# Nanobody replacements against a CaMKII association-domain protein

The target is a calcium/calmodulin-dependent protein kinase II (CaMKII) association-domain-containing protein from Chlorobiaceae.

Target sequence: MITSTPPAMRYQNAEEVLSEWITGICTGKIEKVEQLYHEQAVLIPTFSPHTVSTTEGIRHYFEQLATRDNLQVRLYEKSLKKQFLGGSAWILSGTYAFEFEVDQLLLTFPSRFTFAVNLEYERPIIHHHSSQLPRNLS

Starting nanobody, numbered sequentially rather than by an antibody scheme: QLQLVESGGGLVQAGGSLRLSCTASGSSELMGWFRQGPGKEREFVASIFEYGTFTYYADSVKGRFTISRDNAKNTLYLQMNSLKSEDTAVYYCAALETPVSERSASHWGKGTRVTVSS

All structures and binding changes described here are computed predictions, not measurements.

## F49Y and E97R

Is the F49Y/E97R mutant predicted to bind better than, worse than, or the same as the starting nanobody?

Far better. Binder Y49 keeps the old ring's contacts with target L75 and E77, and its hydroxyl adds a hydrogen bond to the L75 backbone. Reversing the charge at binder position 97 trades a salt bridge and backbone hydrogen bond with target R74 for a salt bridge with target E99. The backbones of binder E50 and Y51 also gain hydrogen bonds to target E77. Neither replacement can take sole credit, and both pass into the current lead.

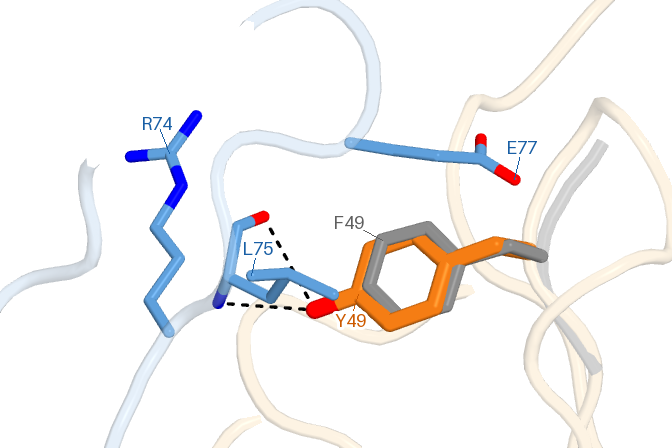
F49Y beside target R74, L75 and E77, with the old side chain gray, the new one orange and target residues blue. Only one of the repeated predictions is pictured each time, with dashes for its possible hydrogen bonds; the text goes by what most predictions agree on, which may be fewer bonds.

## Y51F

Is Y51F likely to strengthen predicted binding?

No, it is probably neutral, and the current lead keeps Y51. Either ring rests against target E77 and K78, and the hydrogen bond to E77 survives because it comes from the binder's backbone. The hydroxyl appears dispensable here.

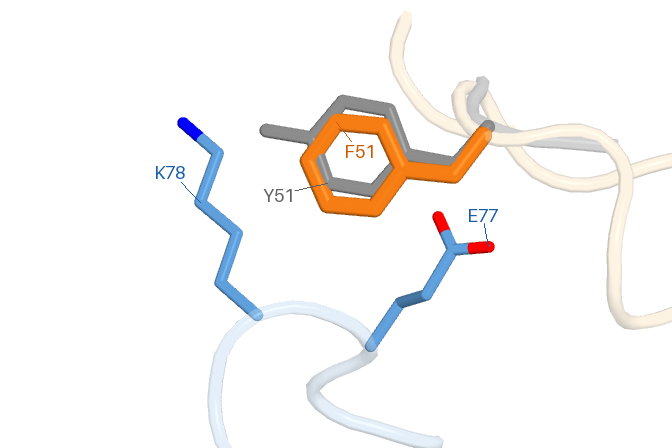
Y51F beside target E77 and K78.

## F54M

Which better describes the F54M mutant as modelled: a stronger binder than the current lead, or a weaker one?

A stronger binder, so M54 is carried forward. Like phenylalanine, methionine lies against target E15, L18, L75 and L80, but it also reaches S19. Nearby, binder G52 and T53 gain hydrogen bonds to target E77, while T53 leaves target E15. A flexible hydrophobic chain may fit this leucine-rich patch more easily than a rigid ring, letting the loop settle.

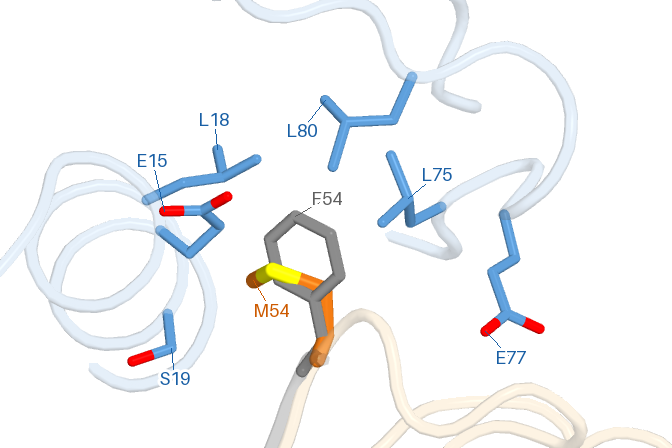
F54M among target E15, L18, S19, L75, E77 and L80.

## E50Y

Which word fits the E50Y mutant's predicted binding: stronger or weaker?

Neither; it is about equal, and E50 stays. Binder position 50 meets target E77 through a backbone hydrogen bond, which tyrosine preserves, so the side chain probably matters little. Binder M54 loses touch with target L80 at no evident cost.

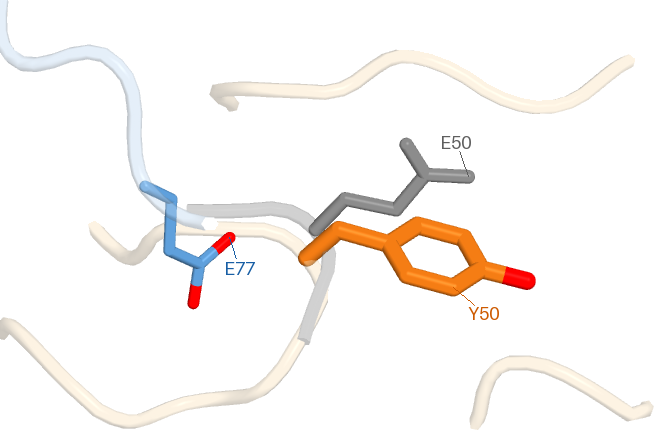
E50Y near target E77.

## R97Y and S101K

Is the R97Y/S101K mutant expected to bind better than, worse than, or the same as the current lead?

Far worse, and neither replacement is kept. Binder Y97 lies against target R74 and E99 and hydrogen-bonds to both, but gives up the E99 salt bridge. Where binder S101 only grazes target N70 and Q72, lysine leans on target C26 and Q72 and hydrogen-bonds to N70 and the backbones of C26 and L71. The lost charge pair or the cost of accommodating lysine could outweigh these additions, but this mutant cannot separate the two.

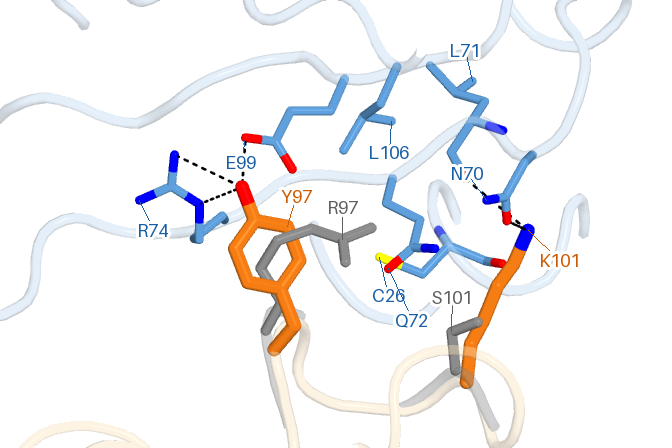
R97Y and S101K with target C26, N70, L71, Q72, R74, E99 and L106.

## T53I

Is T53I likely to improve modelled binding?

No, it probably makes no difference, so T53 remains. Isoleucine loses threonine's side-chain hydrogen bond to target E77 and its contact with target L80, but retains the backbone bond to E77. New backbone hydrogen bonds, from binder M54 to target E77 and binder T55 to target S19, may compensate.

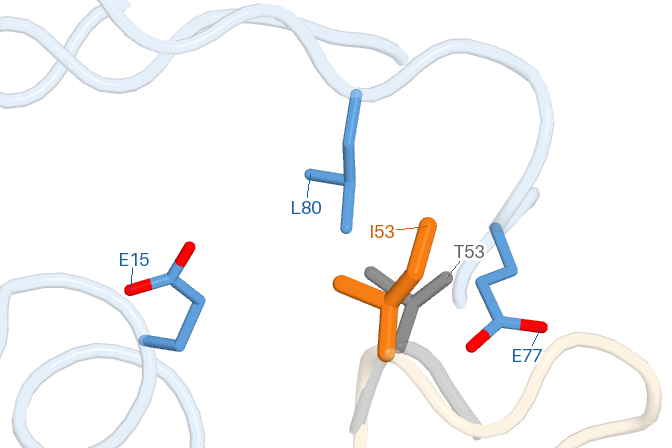
T53I near target E15, E77 and L80.

## S101G

Is the S101G mutant predicted to be a stronger binder than the current lead, or a weaker one?

A weaker one, so S101 stays. The binder's serine only brushes target N70 and Q72, whereas glycine makes a backbone hydrogen bond to Q72. Other polar contacts appear too, including one between binder R103 and target N70, so the contacts do not explain the decline. Glycine may leave the loop too flexible.

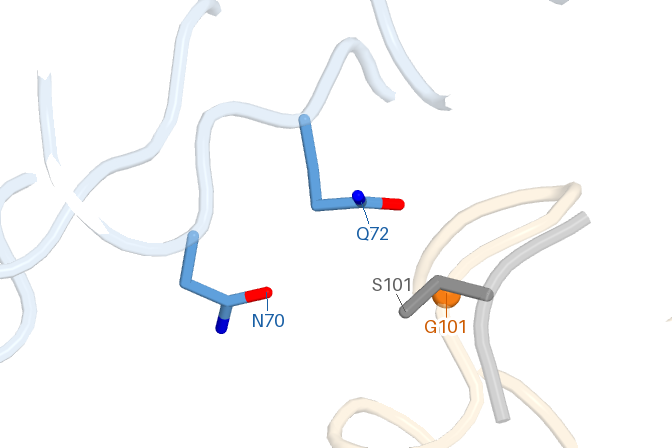
S101G beside target N70 and Q72.

## T98S and S101G

Stronger or weaker: which describes the T98S/S101G mutant's computed binding?

Much weaker, and the current lead is unchanged. Binder T98 hydrogen-bonds to target Q72 and lies along the strand from Q72 to R74. Serine, lacking the methyl group, still touches Q72 but loses the rest, while binder G101 merely skims that same residue. Since S101G alone does less harm, T98S probably adds to the loss, at least alongside glycine.

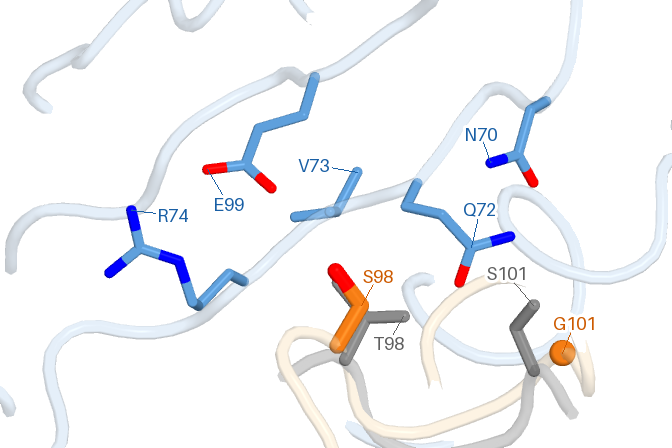
T98S and S101G with target N70, Q72, V73, R74 and E99.

## Y56R

Is predicted binding better, worse or the same with Y56R?

About the same, so it is not adopted. Binder Y56 rests on S19 and I22 of a target helix. Arginine leaves I22, instead hydrogen-bonding to target S19 and T23 and forming a salt bridge with E20. Losses elsewhere may cancel these gains: binder Y49 no longer hydrogen-bonds to target L75, and binder D59 loses its salt bridge with target K32.

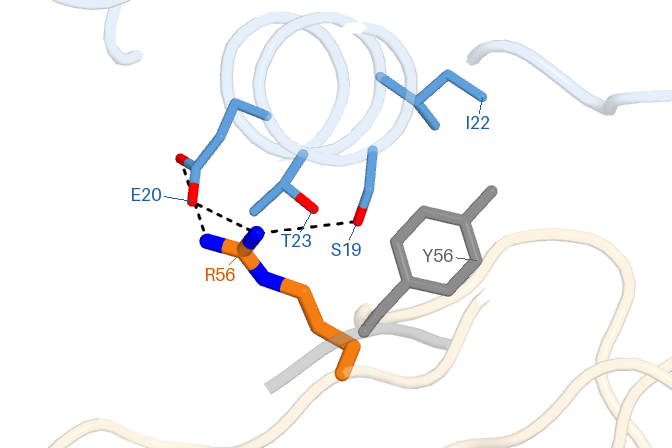
Y56R beside target S19, E20, I22 and T23.

## Y56F

Is Y56F expected to strengthen binding?

Yes, likely, and F56 joins the current lead. The ring still meets target S19 and I22, while hydrogen bonds form between binder Y51 and target K78 and between the binder's T55 backbone and target S19. A ring without a hydroxyl may better suit the nonpolar I22, although its unchanged contacts do not establish that.

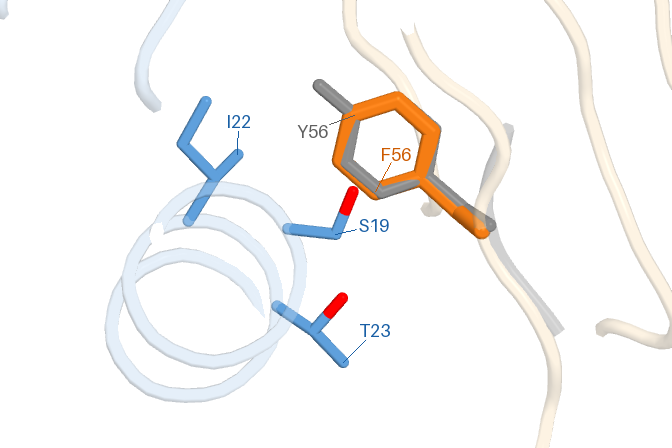
Y56F beside target S19, I22 and T23.

## F56M

Which better describes the modelled F56M mutant: a stronger binder than the current lead, or a weaker one?

A weaker one, so F56 stays. Methionine touches target S19 but not I22. Binder Y51, M54 and T98 also lose interactions with target K78, L80 and R74, respectively, though binder D59 gains a salt bridge with target K29. Leaving I22 plausibly costs something, and methionine offers none of arginine's polar bonds in return.

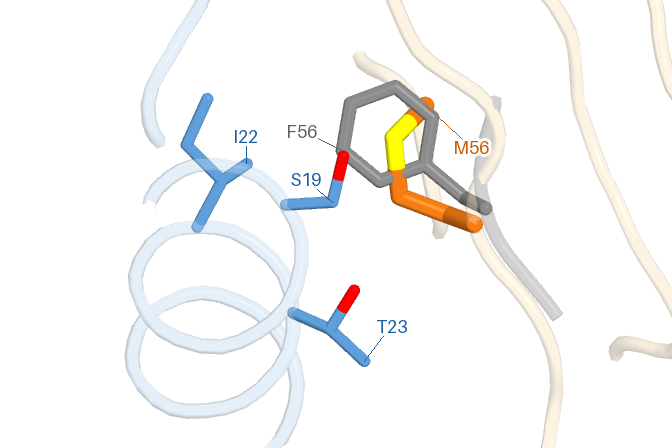
F56M beside target S19, I22 and T23.

## Y49T

Which word suits the Y49T mutant's predicted binding: stronger or weaker?

Neither; it is about equal, and Y49 remains. Threonine gives up tyrosine's contact and hydrogen bond with target L75, but stays against target E77 and hydrogen-bonds to it instead. This suggests that binder position 49 can do without a ring when another polar contact is available.

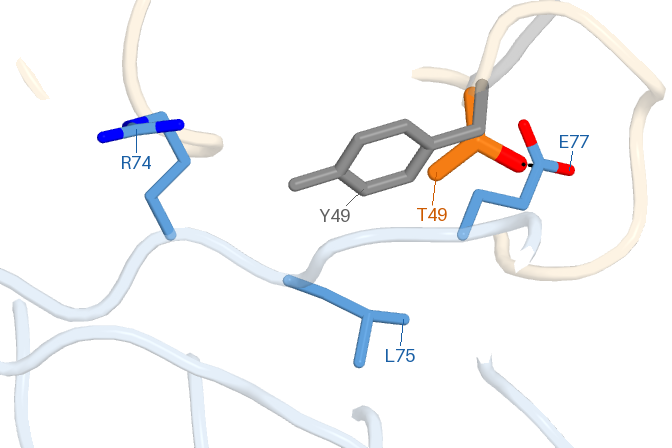
Y49T beside target R74, L75 and E77.

## E50R

Is the E50R mutant computed to bind better than, worse than, or the same as the current lead?

About the same, so E50 is retained. The backbone hydrogen bond to target E77 persists, and arginine forms no salt bridge despite that nearby acid. Binder Y51 loses its hydrogen bond to target K78 without apparent penalty. As with E50Y, the backbone seems to do the work.

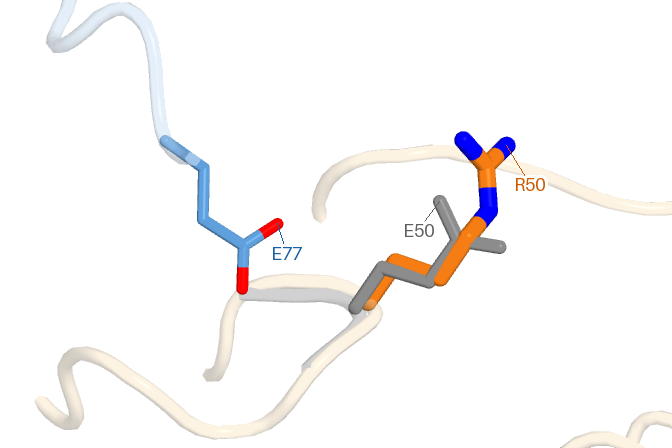
E50R near target E77.

## R97G

Is R97G likely to strengthen predicted binding?

No, it probably weakens it, and R97 stays. Glycine makes only faint contact with target R74 and cannot form the salt bridge to target E99. That bridge appears to outweigh any repulsion between binder R97 and target R74, though added backbone flexibility could also contribute to the decline.

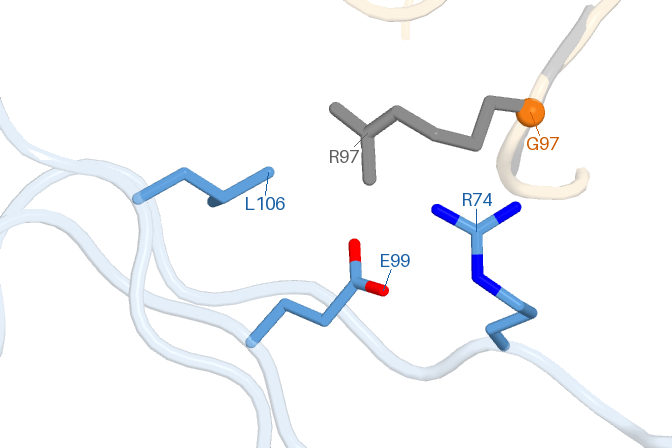
R97G near target R74, E99 and L106.

## P99V

Is the P99V mutant expected to be a stronger binder than the current lead, or a weaker one?

A far weaker one, so P99 is kept. Both residues touch target I22. Binder Y51 loses its hydrogen bond to target K78 and binder T98 leaves target R74, but the neutral Y49T mutant shares those losses, so the contacts explain little. Proline's constrained backbone may hold the loop in a shape that fits the target.

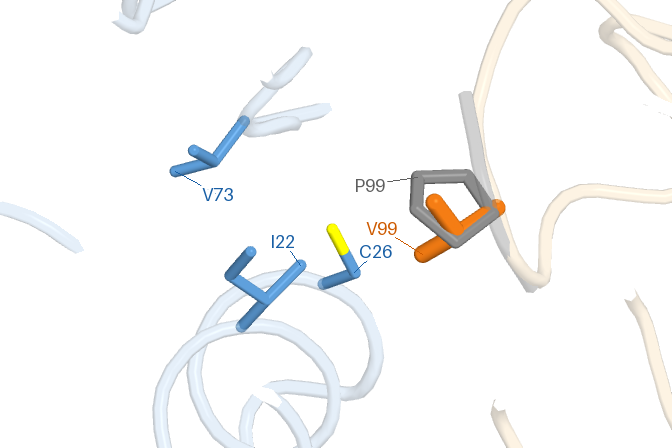
P99V near target I22, C26 and V73.

## Which design ranks highest?

The best design carries F49Y, F54M, Y56F and E97R, and is predicted to bind far better than the start, with a confidently modelled interface.

Its sequence: QLQLVESGGGLVQAGGSLRLSCTASGSSELMGWFRQGPGKEREFVASIYEYGTMTFYADSVKGRFTISRDNAKNTLYLQMNSLKSEDTAVYYCAALRTPVSERSASHWGKGTRVTVSS

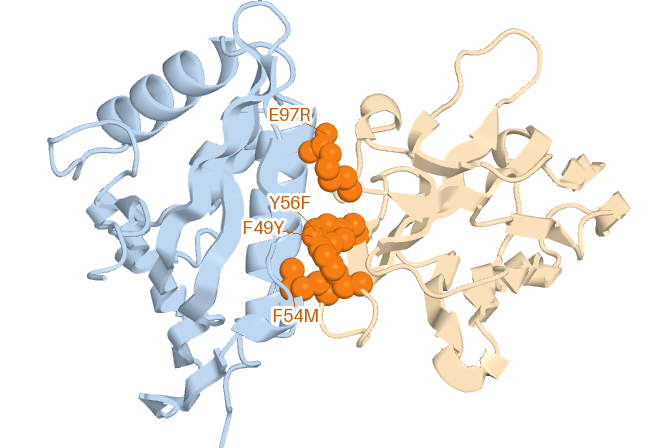
The final complex, with the target pale blue, the binder pale orange and the side chains from F49Y, F54M, Y56F and E97R as orange spheres.

## What does this target want from a binder?

The predictions favor well-fitted nonpolar side chains at binder positions 54 and 56: methionine against target L18, L75 and L80, and phenylalanine against target S19 and I22. Binder residues 50 to 53 hold target E77 largely through their backbones and tolerate the replacements tried, while position 49 accepts tyrosine or threonine, each able to hydrogen-bond. Binder D59 and K62 pair with target K32 and E20, though their importance is untested.

In the binder's long loop, the predictions favor arginine at 97 to pair with target E99, threonine at 98 along target Q72 and R74, proline at 99 against target I22, and serine at 101. They disfavor methionine at binder position 56, glycine at 97 or 101, valine at 99, and the combinations R97Y/S101K and T98S/S101G. Extra hydrogen bonds alone do not ensure better predicted binding, and preserving this loop's shape may matter more.